A minibinder against a bacterial abasic site processing protein

An aspartate in a short loop between two strands was the landmark of this site. It belonged to a bacterial abasic site processing protein, and the starting design, an 87-residue minibinder, reached it with a loop of its own.

The target sequence was: MCGRFALYSSFAAIKEYADILFELGKLDPNYNIAPGQIIPTIVKNKDGNLLEPARWGLVPFWAKDPQIGYKMINARAETVAEKPSYRAAFKYRRCLIPANGFYEWRKPDKQPFFVHLKDRELFTFAGIWEDWSSDDGSQIRTCSIITTEPNEIMGQIHNRMPVILSRQKEMDWLSNNNKNELLALLQPYDSEEMSMYEISKAVNSPKNNGQELLKRKLG

The starting binder was: MIWIEKRGGRVTRIYIFNSDNISVARLDGDELRISRSFASSLSEEEIEETIETLREYLPFLSPAQRRFVEELIRMLEEELERRRRRR

Folding the sequences together gives this model.
Amino acid sequence: MCGRFALYSSFAAIKEYADILFELGKLDPNYNIAPGQIIPTIVKNKDGNLLEPARWGLVPFWAKDPQIGYKMINARAETVAEKPSYRAAFKYRRCLIPANGFYEWRKPDKQPFFVHLKDRELFTFAGIWEDWSSDDGSQIRTCSIITTEPNEIMGQIHNRMPVILSRQKEMDWLSNNNKNELLALLQPYDSEEMSMYEISKAVNSPKNNGQELLKRKLG
Amino acid sequence: MIWIEKRGGRVTRIYIFNSDNISVARLDGDELRISRSFASSLSEEEIEETIETLREYLPFLSPAQRRFVEELIRMLEEELERRRRRR
């Protein structure tokens, strides 16, 4: 399960990265993004690319209770096109989720690692989103990160990884309407382009949100 | 939390989220949507931060948007006053 990540790039960096059409008044760094938080997502409409706030933890549009979203922070690539909770969003409501890296805990000893790309700080996860409305006029846009089998580096610590899209695949994910072509995008990222290192267990508390969380644990 | 978008020096969207991260007020162009639980669903700190931010952005609003945002501020101020009386 991918359940924690970081986004500390400025809005200006994200705007340049994804050619976002507008200015955002404020986007604070978050070194410890946890489920249930509002996160930026990149979506495409006819006018171009937009940044939309979404709560992490997908609530299907047909759901009666929005609490179901706490269980739906990840969608498995192997079933996303078919599961009732995800298939409509997979078909019609895809997004990119910007990130600088993510955290995984090695299973035997629960040692946290920070996982990142070697050649660039900013990248995107493949995601899906849904809109849900309550009777009192409140609205929730929610999202889920798509996961896949681990590559070689991730397999050393965990049995899943988030789908990271290469720059060439990002617009295809947002724009394509062919199911098989979309599914083909949901592959593990190239292991040789990724790196990871041990960090302190301070990341375990989502209340800790400073850049010190990324400090390499020296042995 | 408050999310404010601008384009060409003008506000295009405002989202106001409560402590459960649900959108309880949304201004999109000249359309305003407010939930029945808008002000009551925010903590005092969230209300204060929201008022401060909304006032900061008043110069970037159209006249119609300004009327809507001033009403939002008024609703938030009334909720703060109500809570302070109950202490």

Every structure here was computed, and every effect came from a model's assessment of the interface, with nothing measured.

That aspartate was the target's Asp136. Nearby, the binder's third strand paired with the target backbone at Gln139, while its first strand paired at Glu23 and Gly25. Its second strand faced the target's Ile38, Glu52 and Pro53. Each trial made substitutions in the best binder so far, the parent sequence.

In the first trial, with I4M/R13M/I22M/V24R, the predicted interaction was greatly weakened. No reliable bound arrangement emerged. Methionine could not replace the salt bridge from binder Arg13 to target Glu52, a possible cause, though the other substitutions could not be excluded.

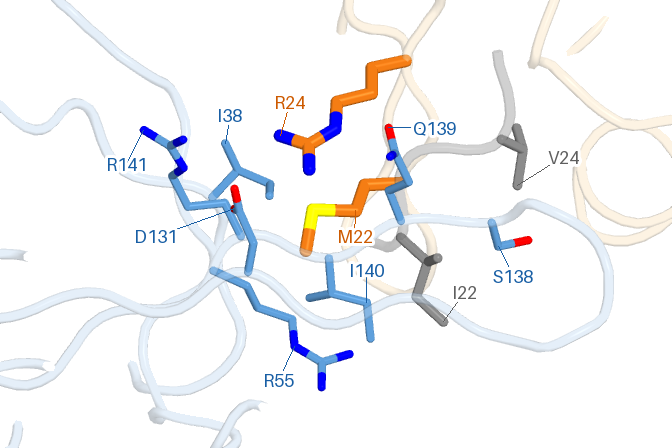
I22M and V24R, overlaid on the parent's pose near target Ser138, Gln139 and Ile140, with old side chains gray, new ones orange and target residues blue. Each close-up shows one of several predicted models, with close polar atoms joined by dashes; the text goes by what most predictions agree on, which may be fewer bonds.

The I4V/Y15L variant was predicted to perform better than the parent sequence. Binder Val4 kept the backbone hydrogen bond to target Gly25. On the second strand, Leu15 gave up tyrosine's hydrogen bond to target Glu52 but still lay against Pro53. A nonpolar side chain seemed sufficient there, although the contacts did not explain the gain. Both substitutions were carried forward.

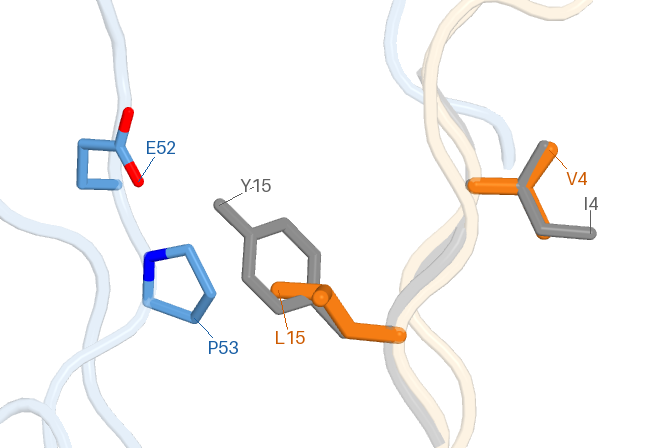
I4V and Y15L, with target Glu52 and Pro53.

When I22W/S23V was modeled, the complex was stabilized. Binder Ile22 had touched target Ser138 and Ile140; tryptophan also reached Pro66, Trp132, Ser134 and Gln139. Val23 kept the backbone pairing with target Gln139 and rested against it. The broad indole ring probably covered more surface, and valine suits a strand, but their effects were not separated. Both joined the parent sequence.

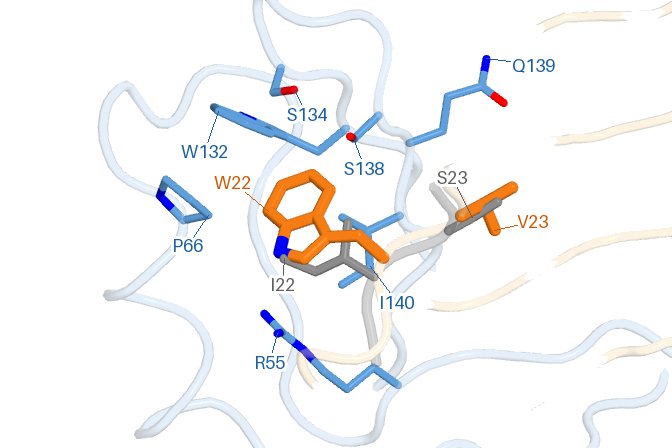
I22W and S23V, with target Pro66, Trp132, Ser134 and Ser138 through Ile140.

Next the binder received R13K/F17L/N21T/V24A, and its predicted affinity fell sharply. Lys13 preserved the salt bridge to target Glu52. However, Leu17 reached only target Ile38, where phenylalanine had also covered Pro53, and Thr21 lost asparagine's hydrogen bond to the target's Gly36 backbone. Shorter side chains may have left this central patch poorly filled.

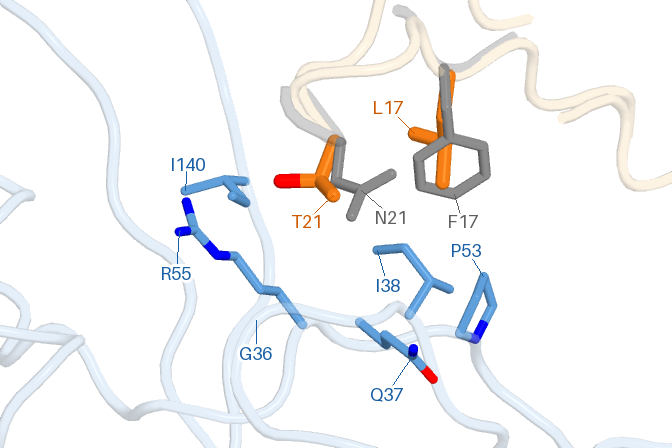
N21T and F17L, with target Gly36, Ile38, Pro53 and Arg55.

With V24I/S37E, the modeled binder held the target far less firmly. Position 24 had hardly been in contact, whereas binder Ser37 had hydrogen-bonded to target Asp136. Glutamate lost that bond, and neighboring Ser35 let go of the target loop. Repulsion between the two acids was a plausible reason.

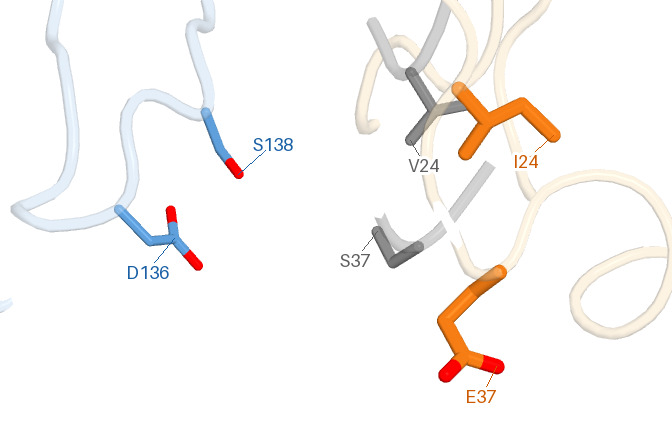
S37E and V24I, with target Asp136 and Ser138.

In the E5K/R13E/R26A/Y57D variant, the computed interaction was weakened. Binder Lys5 formed a salt bridge with target Glu52, but Glu13 now placed a like charge beside that same residue. Ala26 lost arginine's hydrogen bond to target Gln139, and Asp57 made no lasting contact. The new bridge apparently could not offset the other changes.

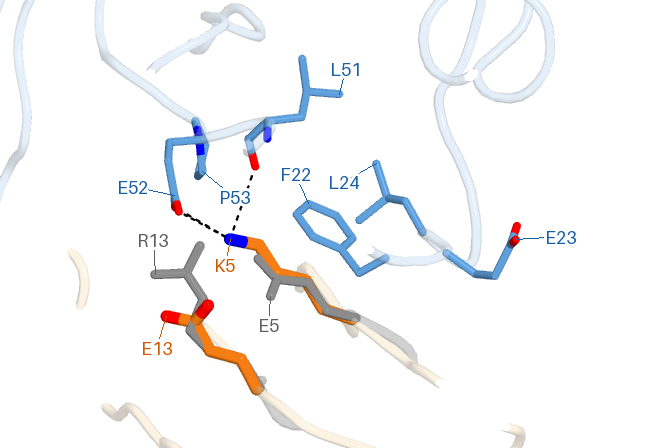
E5K and R13E, with target Phe22, Leu51 and Glu52.

Against the target, E5N/K6L/S35A/F68L was predicted to outperform the parent sequence. Binder Asn5 traded contact with target Phe22 for a hydrogen bond to the Glu23 backbone, while Leu6 maintained the strand pairing. Ala35 lost serine's hydrogen bond to target Ser138 but stayed against the loop, and binder Ser37 gained a backbone bond to Asp136. Position 68, in a helix, had no steady target contact. Removing an acid near an acidic surface may have helped, but the credit was shared, and all four were retained.

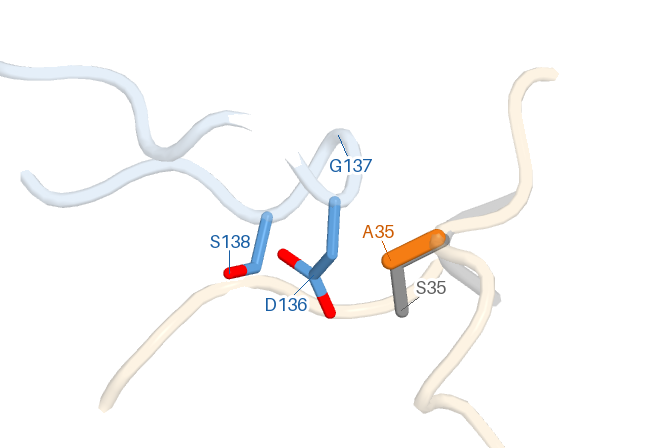
S35A, with target Asp136, Gly137 and Ser138.

Modeling L6V/R36Q destabilized the complex. Both positions kept their backbone bonds, but Gln36 lost arginine's hydrogen bond to the target's Asp135 backbone, and binder Asn5 lost its bond to target Glu23. A long, positive side chain probably suited the acidic loop better.

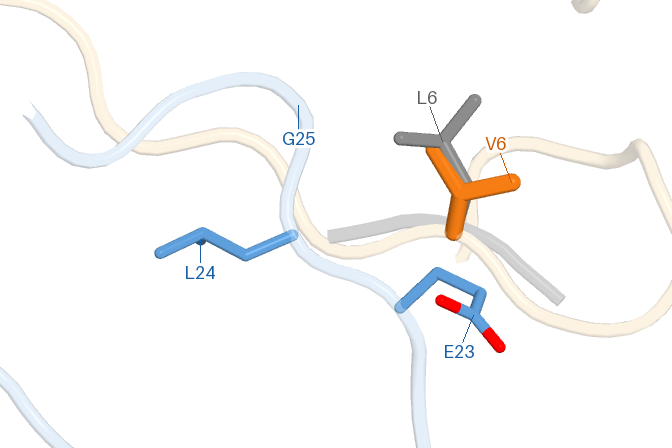
L6V, with target Glu23, Leu24 and Gly25.

The binder was then modified through L6K/R7P/W22G/V23Q, and its expected affinity dropped steeply. The model could not place it with confidence. Glycine removed the ring that had reached target Trp132, and proline, lacking a backbone NH, may have disturbed the first strand.

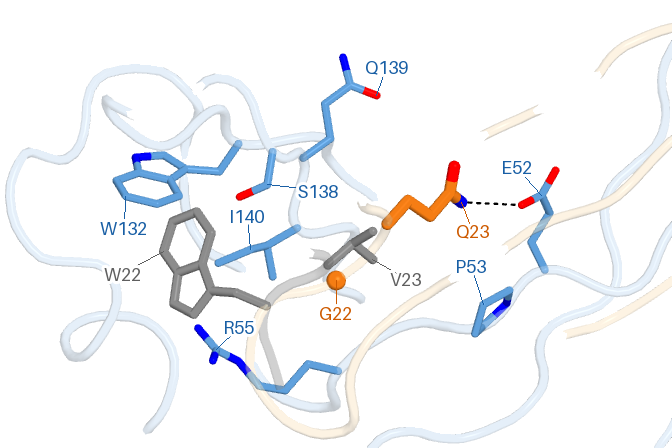
W22G and V23Q, with target Trp132, Ser138, Gln139 and Ile140.

With N5E/L6K/W22L/A35S, the binder was predicted to grip less firmly. Three substitutions restored starting residues, and the bond from position 5 to target Glu23 disappeared. Leu22 touched only target Ser138 and Ile140, as isoleucine had. This suggested that nonpolar character alone could not replace tryptophan's reach, though the reversions may also have contributed.

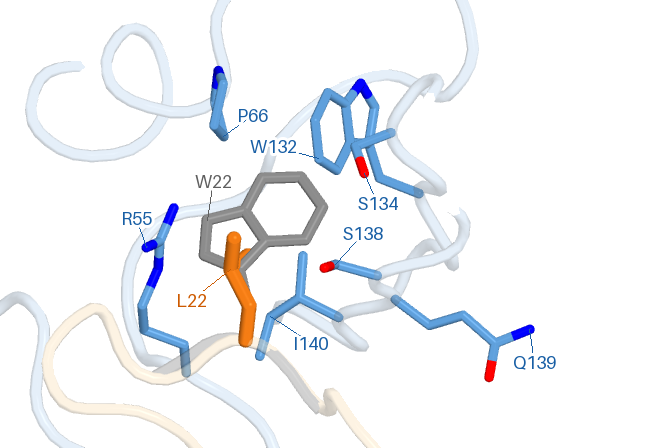
W22L, with target Pro66, Trp132, Ser134, Ser138 and Ile140.

In the F17Y/V23L variant, the modeled interaction was weakened. Binder Tyr17 still covered target Ile38 and Pro53, with no new bond for its hydroxyl. Leu23 touched target Gln139 but lost the backbone pairing, and binder Arg26 lost its bond there too. Leucine, less inclined than valine to form strands, may have loosened this edge.

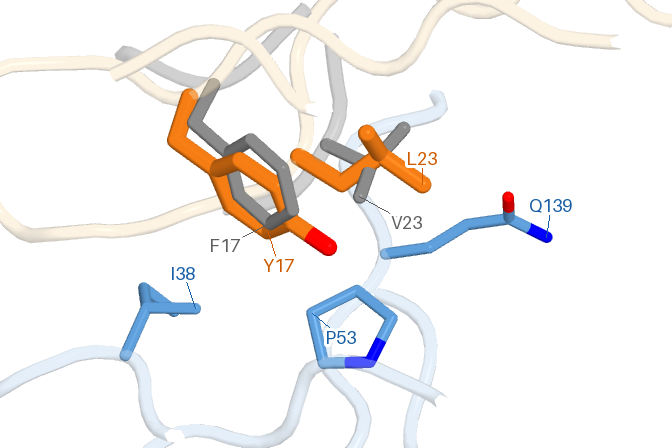
F17Y and V23L, with target Ile38, Pro53 and Gln139.

The D20N/A35K variant performed far worse than the parent sequence in the prediction. Binder Asn20 kept the backbone bond to target Arg55, though without a complementary charge. Lys35 hydrogen-bonded to target Ser138 but lost alanine's snug fit against the loop, and binder Val23 and Arg26 parted from Gln139. Lysine may simply have been too large.

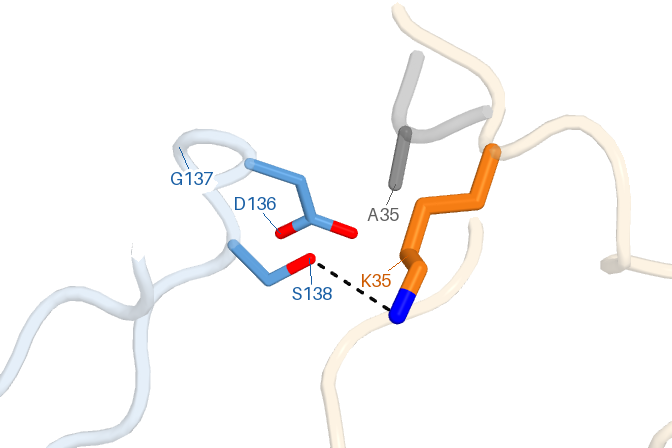
A35K, with target Asp136, Gly137 and Ser138.

When N21G/W22R/V23E/R36P was modeled, the complex was strongly destabilized. Binder Gly21 lost the bond to target Gly36, Arg22 retained only Ile140, and Glu23 no longer paired with Gln139. Pro36 lost arginine's hold on target Asp135 and Asp136. The third strand and the loop both lost their footing, so no single substitution could be blamed.

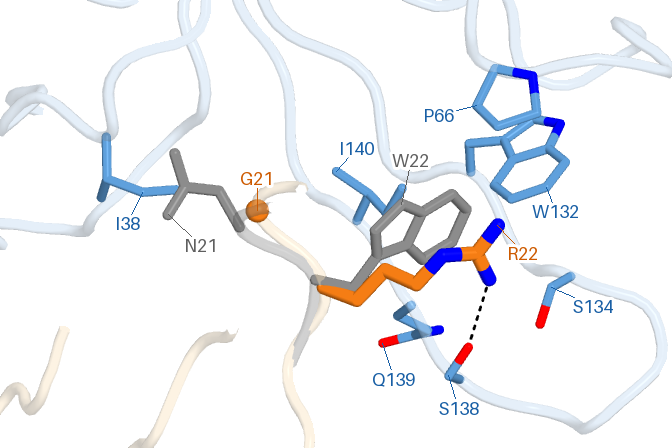
W22R and N21G, with target Ile38, Trp132 and Ile140.

After F17Q/A35G, the binder's computed affinity fell a long way. No dependable docked structure was found. Glutamine put a polar group where phenylalanine had covered target Ile38 and Pro53, and glycine removed the methyl group beside the target's Asp136 loop. Either could have mattered.

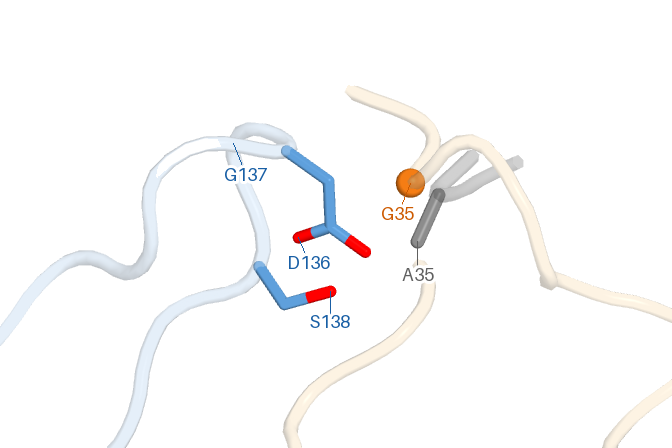
A35G, with target Asp136, Gly137 and Ser138.

With R13A/L15V, the binder was expected to hold the target much less firmly. Ala13 lost the salt bridge to target Glu52, and Val15 no longer reached Pro53. Binder Arg26 switched from target Gln139 to Glu52, which apparently did not compensate for shortening both side chains on the second strand.

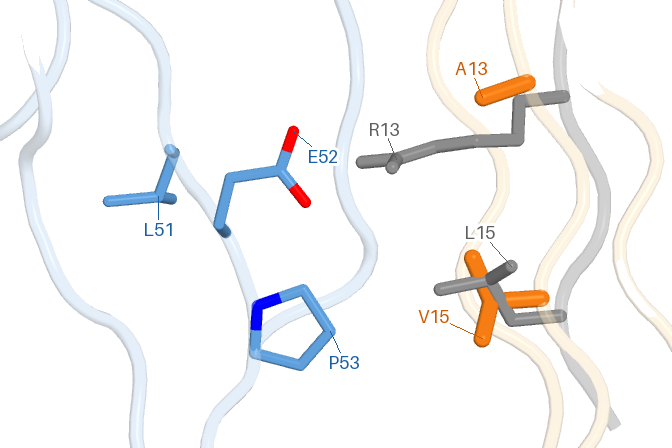
R13A and L15V, with target Leu51, Glu52 and Pro53.

In the L6F/F17Y/R36Q/S37A variant, the predicted interaction was greatly weakened. Binder Phe6 added contact with target Gly25, and Tyr17 kept phenylalanine's partners. But Gln36 lost the bond to target Asp135, and Ala37 lost serine's bonds to Asp136. Stripping these hydrogen bonds from the acidic loop probably outweighed the added packing.

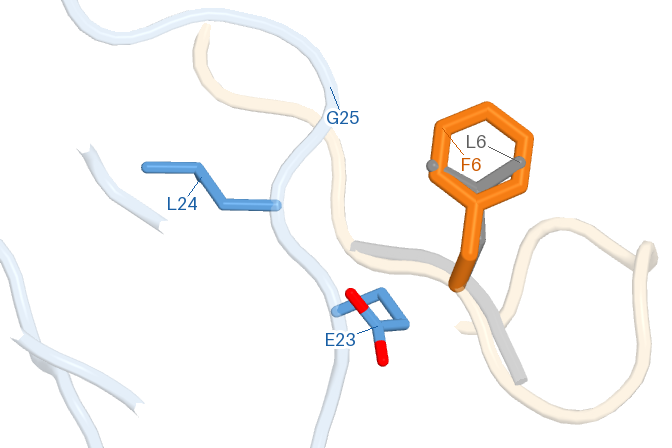
L6F, with target Glu23, Leu24 and Gly25.

The best design was therefore the one from the seventh trial, carrying I4V/E5N/K6L/Y15L/I22W/S23V/S35A/F68L. It was predicted to bind far better than the start, with a confidently modeled interface.

Its sequence was: MIWVNLRGGRVTRILIFNSDNWVVARLDGDELRIARSFASSLSEEEIEETIETLREYLPFLSPAQRRLVEELIRMLEEELERRRRRR

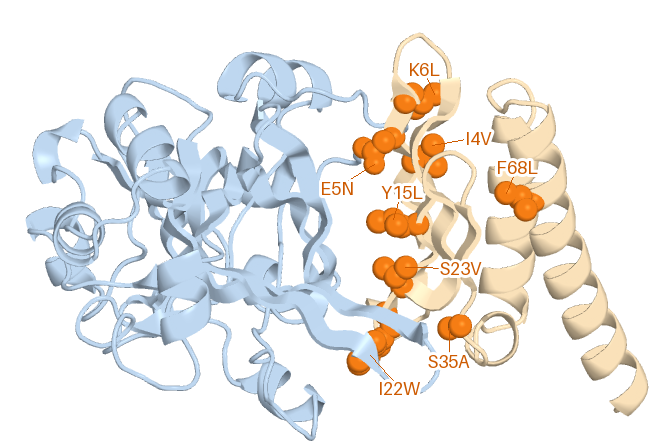
The final complex, with the target pale blue, the binder pale orange and side chains that differ from the start as orange spheres.

The predictions favored a binder that paired with the target backbone in two places, through positions 4 to 6 at Glu23 and Gly25, and through valine 23 at Gln139. Between them, binder Trp3, Leu15 and Phe17 covered the patch around target Pro53, a positive residue at 13 met Glu52, and Asn21 bonded to Gly36. Position 22 favored a large aromatic ring reaching target Pro66 and Trp132. The acidic loop favored a small residue at 35, preferably alanine, followed by the hydrogen-bonding Arg36 and Ser37.

Although substitutions were always tested in groups, the predictions argued against acids facing target Glu52 or Asp136, shorter side chains over Pro53, bulk at binder position 35, and glycine or proline in the contacting strands and loop.